# Editing a minibinder against a Flavobacteriales SMI1/KNR4 family protein

The target is an SMI1/KNR4 family protein from Flavobacteriales.

Target sequence: MEIKLNKELQKKLDDFLETKDAKMQEFLEILNLNEFTFSQDEINQVEKIYKENEDLYEYAYIYIGEAVIKVLGGFWSIGKFKRDEAYGYPIILAWGEDNYNPRICPDIWLYYIRINDLGKPLGDFIYTP

Starting minibinder: SQRKRLEAAIEKNTKEAEAVGAELAASYANNPTPPSEEILELEEYKEFLKKDIKYLKRQLKKVNQ

The two are predicted to dock like this:
């Protein structure tokens, strides 16, 4: 049984999707890069850069989701369960080859990065989930 | 540690799934048919928690190897 997004959540997701590519272009300019490769080394470097400048949160957020989609597959959605800590946050669904893989919320991963509790470099985390 | 983080997350999600199950049971006892949109959302949320618990247990098994 599948529950649709309410109008408020759908609008938040639509607005996010409409602006994410422009934000990634801004991030390329900030980093002085021509393109993102989402290689394991690049992901690790972006993690280091975010740790050194947490004001880049919005860019790191989108970058992580794009890296997950590139490496593991899936698509952007938004947290729809009011009791889930990801409620109202853009998330990645359907990543990897397992039907049982849960949503990924970049905000939660960025929190673990800030407190040094991710357990391994971010690029390793994404490439060997 | 990663083991402790995974164990805590599994415990948290298991307790939440039990709480949601109890709420669903109470709702069905009071208003058995048809389920409201809120009840359907709770059912879907419970299935999400089950998937998350299964994934976390798989990760914990890898850590224990």
């Amino acid at each position: 049984m599948e529950i649709k997004l309410n109008k408020e959540l759908q609008k938040k997701l639509d607005d996010f999707l409409e602006t994410k590519d422009a934000k990634m272009q801004e991030f390329l300019e900030i980093l002085n890069l021509n393109e993102f490769t989402f290689s394991q080394d690049e992901i690790n470097q972006v993690e280091k850069i975010y740790k050194e400048n947490e004001d880049l949160y919005e860019y790191a957020y989108i970058y992580i989701g794009e890296a997950v989609i590139k490496v593991l597959g899936g698509f952007w959605s938004i947290g729809k369960f009011k009791r889930d800590e990801a409620y109202g946050y853009p998330i990645i669904l359907a990543w990897g080859e397992d039907n049982y893989n849960p949503r990924i919320c970049p905000d939660i991963w960025l929190y673990y990065i800030r407190i040094n509790d991710l357990g391994k470099p971010l690029g390793d985390f994404i490439y060997t989930p | 540690s990663q083991r402790k983080r995974l164990e805590a997350a599994i415990e948290k999600n298991t307790k939440e799934a039990e709480a949601v199950g109890a709420e669903l049971a109470a709702s069905y006892a009071n208003n058995p048919t048809p389920p409201s949109e809120e009840i359907l959302e709770l059912e879907e949320y419970k299935e999400f928690l089950k998937k998350d618990i299964k994934y976390l247990k798989r990760q914990l098994k890898k850590v224990n190897q």

All structures and binding changes here are computed predictions, not lab measurements.

## The binder's two helices and connecting loop

Round 1 tries R5Y in helix 1 of the binder. R5 rests against the target's Y112 and D117 and hydrogen bonds to the backbone of D117 and L118. The edit comes out behind in the prediction, so the starting design remains the parent. The variant has no reliable modelled placement on the target, leaving the tyrosine's contacts unknown. Losing arginine's multiple hydrogen bond donors is a plausible cause.

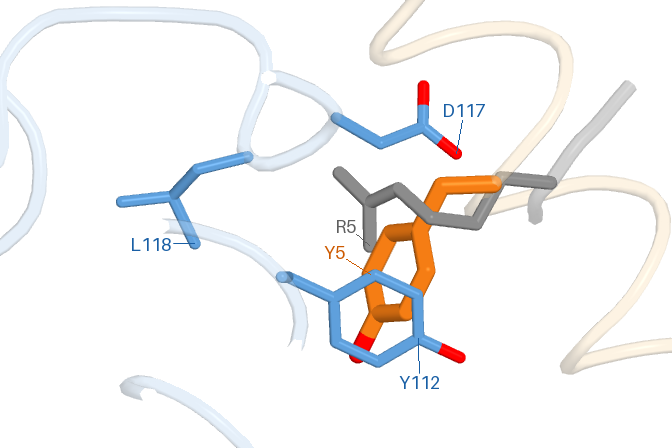
R5Y near target Y112, D117 and L118, with the old side chain gray, the new one orange and target residues blue. Dashes in these pictures mark polar contacts in a single prediction; the text counts only contacts that most of the models share.

Round 2 is R58V, in helix 2, where the arginine forms a salt bridge with the target's D98. Predicted binding is about the same, and the parent stays. Valine makes no lasting contact, which suggests that this bridge contributes little. Exposed charge pairs often gain little over contact with water.

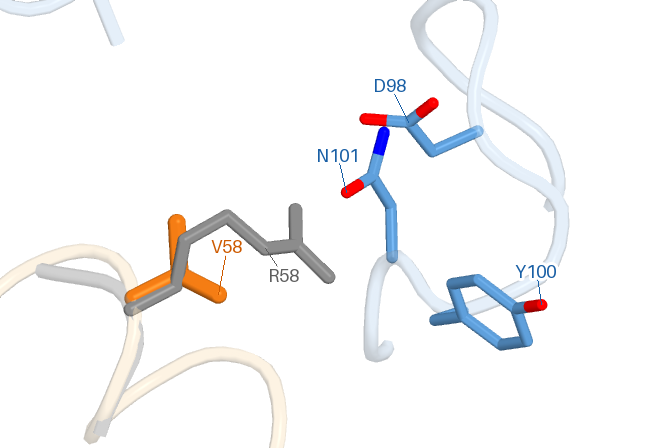
R58V with target D98, Y100 and N101.

In round 3, N31Q lengthens a binder loop residue that has no regular contact with the target. The edit is predicted to be neutral and is not kept. Glutamine also stays clear of the target, so the interface probably has nothing to respond to.

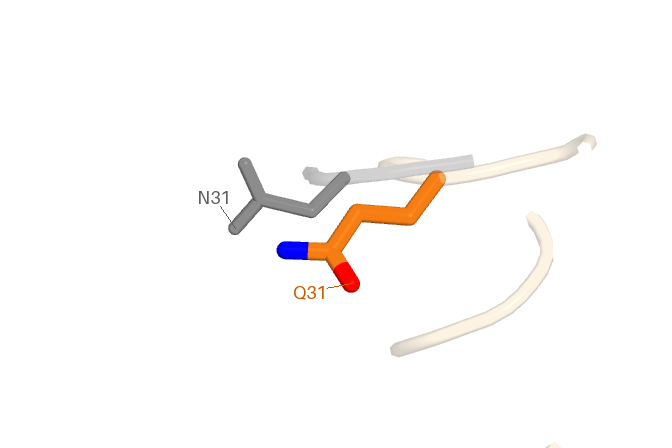
N31Q, with no target residue close enough to draw.

## Helix 2 along the target's W95 to R103 stretch

Round 4 makes F48M. The phenylalanine in helix 2 lies against the target's F81, D84 and R103. This variant comes out ahead in the prediction and becomes the parent. Methionine touches the same residues, while the binder's D52 loses its contact with target P102. The contacts don't explain the gain, though a flexible hydrophobic chain may fit this partly polar surface better than a rigid ring.

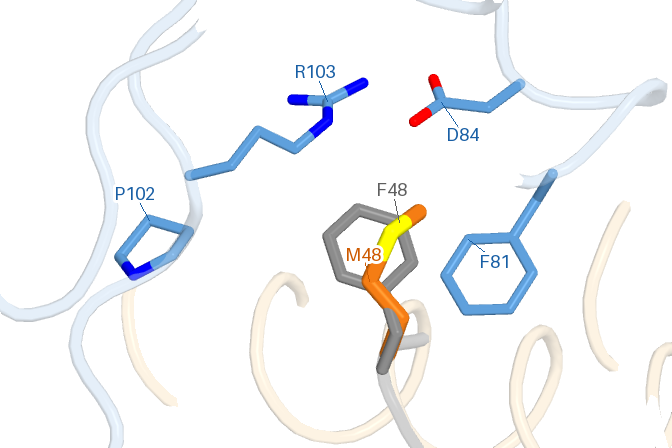
F48M with target F81, D84, P102 and R103.

Round 5 brings K54R, also in helix 2, replacing a lysine that leans on the target's Y100 and hydrogen bonds to it. Predicted binding is stronger, and the parent now carries F48M+K54R. Yet the arginine only grazes target D98, Y100 and N101. Its broadly spread charge might suit the neighborhood of D98, but no firm new contact accounts for the improvement.

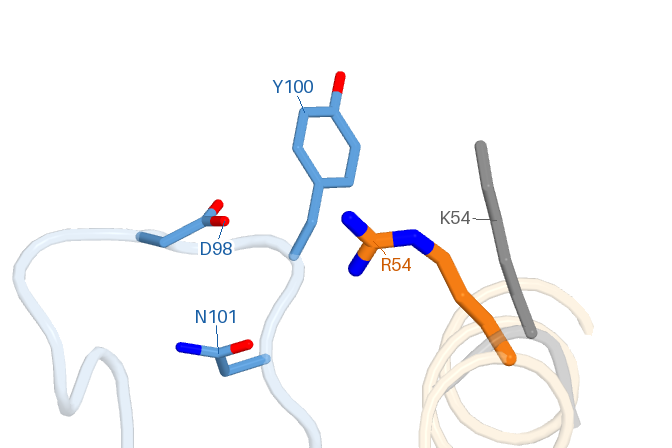
K54R with target D98, Y100 and N101.

Next door, round 6 tests Y55L. In the parent, this tyrosine nestles against the target's W95, P102 and P129. Predicted binding is much weaker, and Y55 is retained. Leucine still meets W95 and P102 but no longer reaches P129. The binder's D52 also trades its salt bridge with target R103 for contact with P102. Aromatic rings stack well against tryptophan and proline, and a smaller, branched side chain probably cannot cover the same surface.

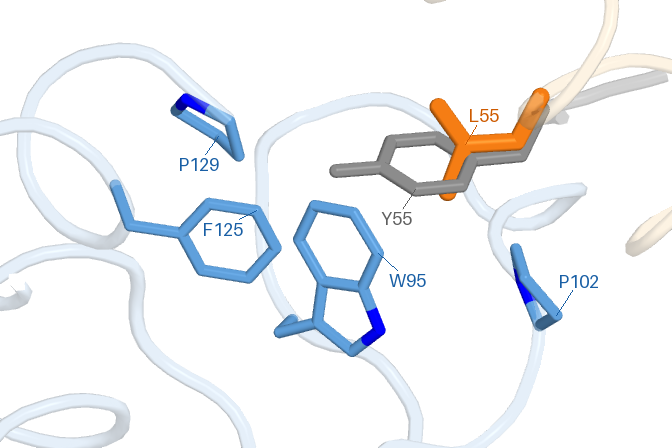
Y55L with target W95, P102, F125 and P129.

Round 7 changes that aspartate directly with D52Y, removing the carboxylate that pairs with the target's R103. The edit is predicted to be deleterious and is dropped. Tyrosine settles against P102 and makes no bond to R103. The added nonpolar contact apparently does not repay the lost polar one.

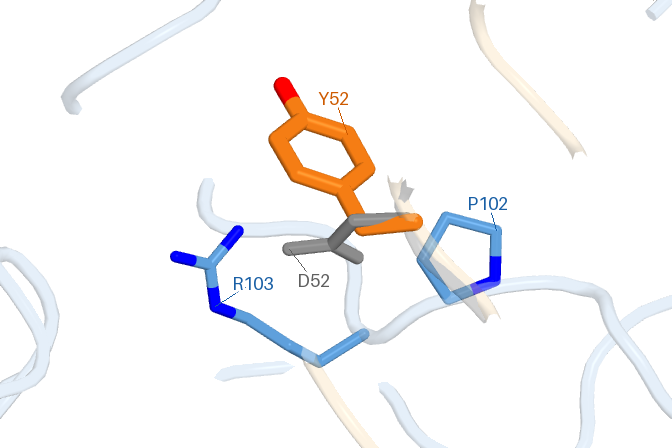
D52Y with target P102 and R103.

## Around the target's F81, R83 and C-terminus

Round 8 trims a helix 2 residue with E41A. The glutamate lies alongside the target's I3 and F81. The prediction hardly moves, so the parent is unchanged. Alanine only brushes those residues, implying that the longer side chain adds little there.

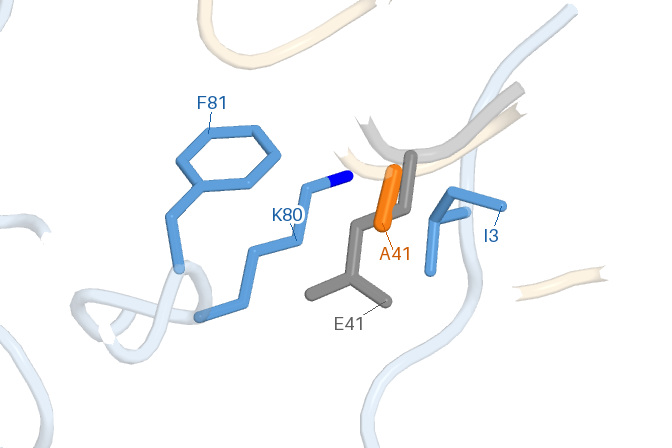
E41A with target I3, K80 and F81.

In round 9, E16L replaces a helix 1 glutamate that forms a salt bridge with the target's R83. Predicted binding is weaker, and the edit is set aside. Leucine finds no stable partner, although the binder's L42 now touches R83. That nonpolar contact seems a poor substitute for an opposite charge.

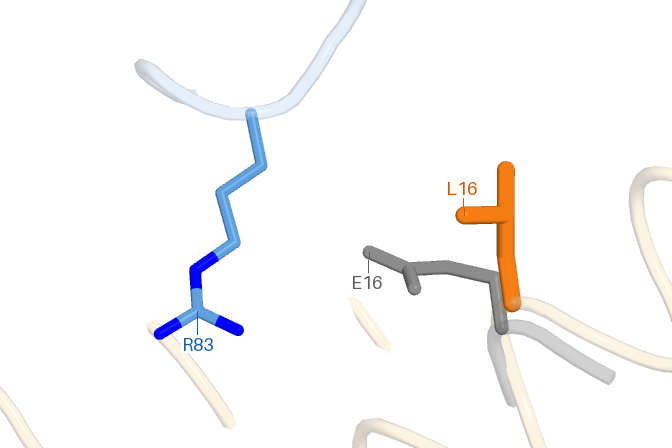
E16L with target R83.

Round 10 is Y45M, in helix 2. Y45 sits against the target's F81, R83 and D84 and hydrogen bonds to the backbone of R83. The variant falls far behind in the prediction and is discarded. Methionine keeps contact with F81 and R83 but loses D84 and the hydrogen bond. Tyrosine likely does two jobs here, covering the loop with its ring and fastening it with its hydroxyl, though this edit cannot separate them.

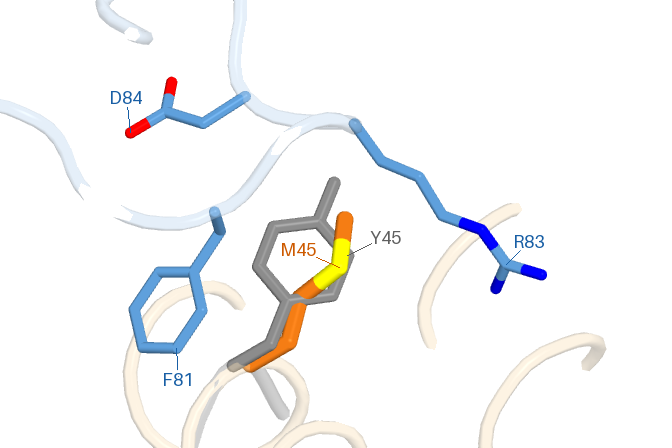
Y45M with target F81, R83 and D84.

Round 11 moves to the far end of helix 2 with K62Y. The lysine hydrogen bonds to the backbone of P129, the last residue of the target sequence. The edit is expected neither to help nor to hurt, and K62 stays. Tyrosine holds no persistent contact, so this bond between two chain ends looks dispensable, perhaps because both ends are mobile.

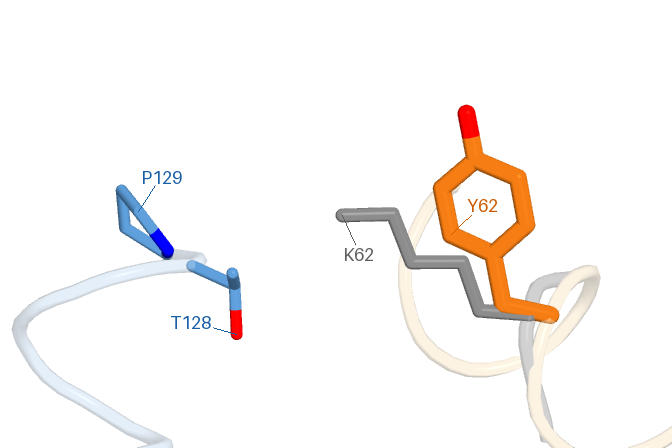
K62Y with target T128 and P129.

Round 12 tries E23G, removing the other helix 1 glutamate that pairs with the target's R83. This edit is expected to hurt binding and is not carried forward. Glycine has no side chain to reach the target, and it may also loosen the helix. Taken with E16L, the result suggests that R83 is best served by both carboxylates.

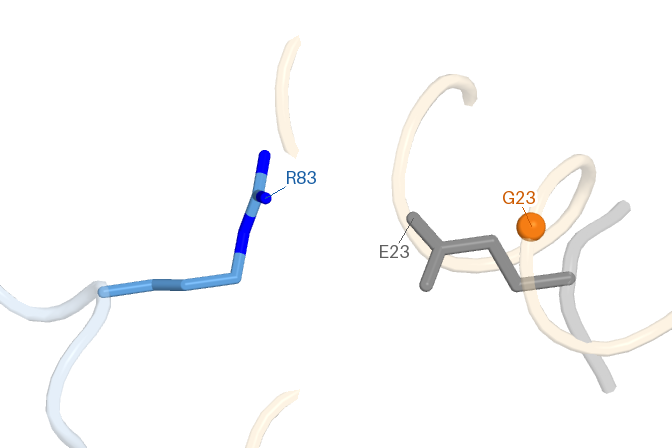
E23G with target R83.

Round 13 returns to position 41 with E41W, putting a large ring system where the glutamate meets target I3 and F81. Predicted binding is essentially unchanged, and the parent keeps E41. Tryptophan touches only F81. Since shrinking and enlarging this residue give similar results, it probably occupies a tolerant edge of the interface.

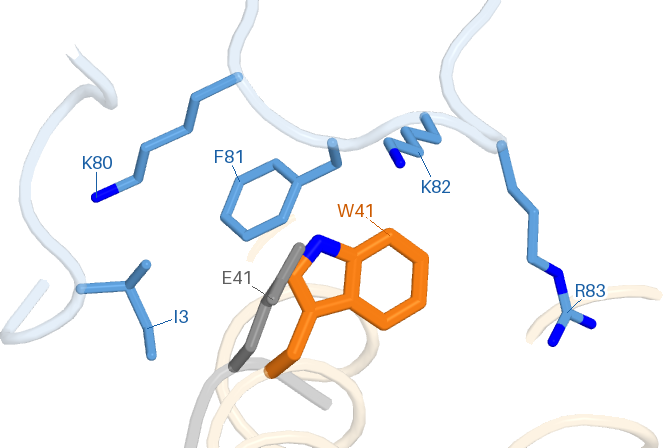
E41W with target I3, K80, F81, K82 and R83.

## The target's D117 loop and R103

Round 14 introduces Q2Y at the start of helix 1, where the glutamine touches only the target's G119. The edit is predicted to be beneficial, making Q2Y+F48M+K54R the parent. Tyrosine keeps the G119 contact and extends to K120 and F125. Its ring probably buries more surface, lying over the glycine and meeting the nonpolar parts of the lysine and phenylalanine.

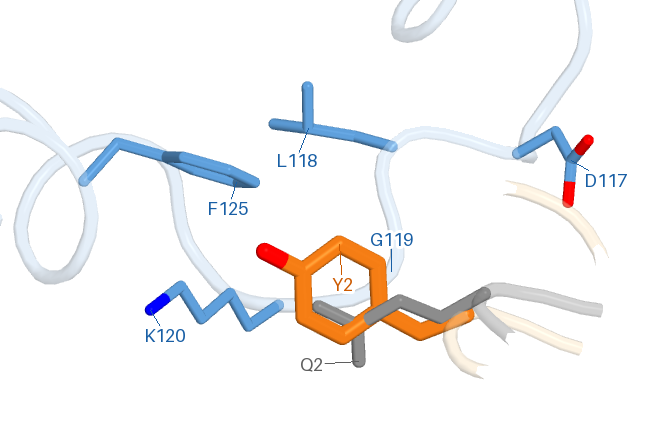
Q2Y with target D117, L118, G119, K120 and F125.

Round 15 tests R5K, which preserves the positive charge. The parent's R5 still contacts target Y112 and D117 and bonds to the backbone of D117 and L118. Lysine comes out behind in the prediction, so arginine stays. K5 keeps the contact and backbone bond with D117 and adds a salt bridge to it, but loses Y112 and L118. Together with R5Y, this suggests that neither charge nor a flat group suffices alone. Arginine combines both with several hydrogen bond donors.

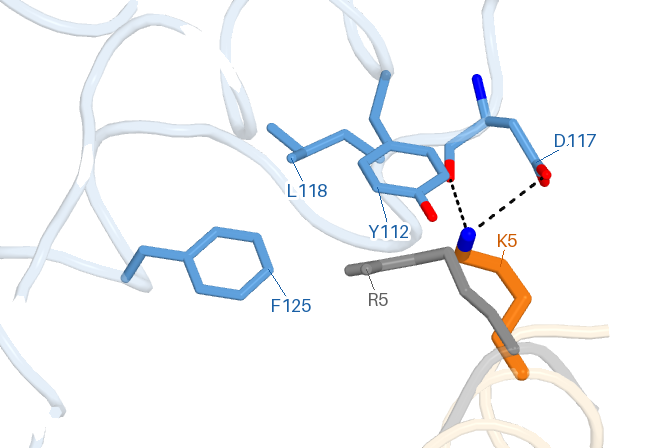
R5K with target Y112, D117, L118 and F125.

Round 16 is D52Q, swapping the aspartate paired with the target's R103 for an uncharged amide. The prediction is about level with the parent, and D52 is retained. Glutamine hydrogen bonds to R103 and also touches P102. Since tyrosine touched P102 without bonding to R103 and fell behind, a polar link to the arginine seems to matter more than a formal charge.

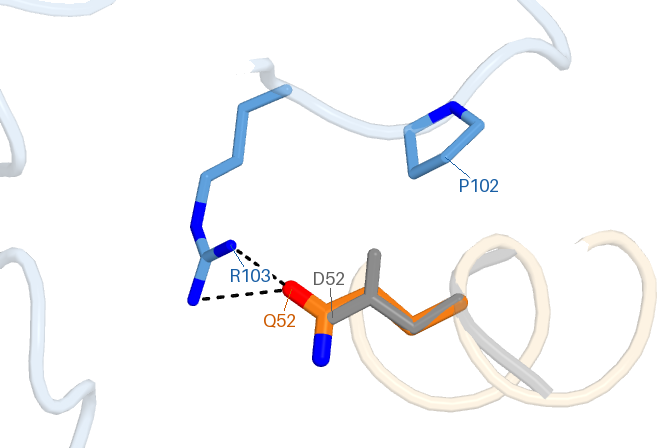
D52Q with target P102 and R103.

## What this target wants from a binder

The best design is Q2Y+F48M+K54R. It comes out far ahead of the starting design in the prediction, with a confidently modelled interface.

Final sequence: SYRKRLEAAIEKNTKEAEAVGAELAASYANNPTPPSEEILELEEYKEMLKKDIRYLKRQLKKVNQ

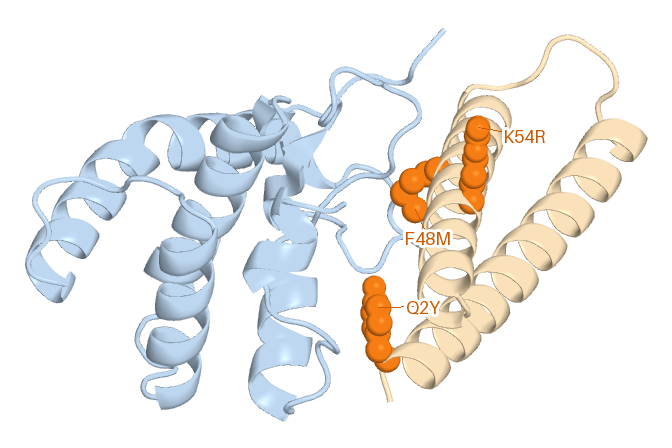
The final complex, with the target pale blue, the binder pale orange and side chains that differ from the start as orange spheres.

The predictions most strongly favor two tyrosines on the binder's helix 2: Y45 against the target's F81, R83 and D84, and Y55 against its W95 and P102. They also favor methionine over phenylalanine at 48, arginine over lysine at 54, and a side chain at 52 that can bond to target R103. The binder's E44, which contacts the target's N-terminus, K80 and F81, and K51, near target N99, Y100 and P102, are untested.

On helix 1, the predictions favor tyrosine at 2 for the target's G119, K120 and F125, arginine at 5 for its D117 loop, and glutamates at 16 and 23 for its R83. Binder positions 31, 41, 58 and 62 tolerate the substitutions tried.

The changes predicted to be worth avoiding are aliphatic replacements for Y45 or Y55, loss of either glutamate facing R83, tyrosine at 52, and giving up R5, even for lysine.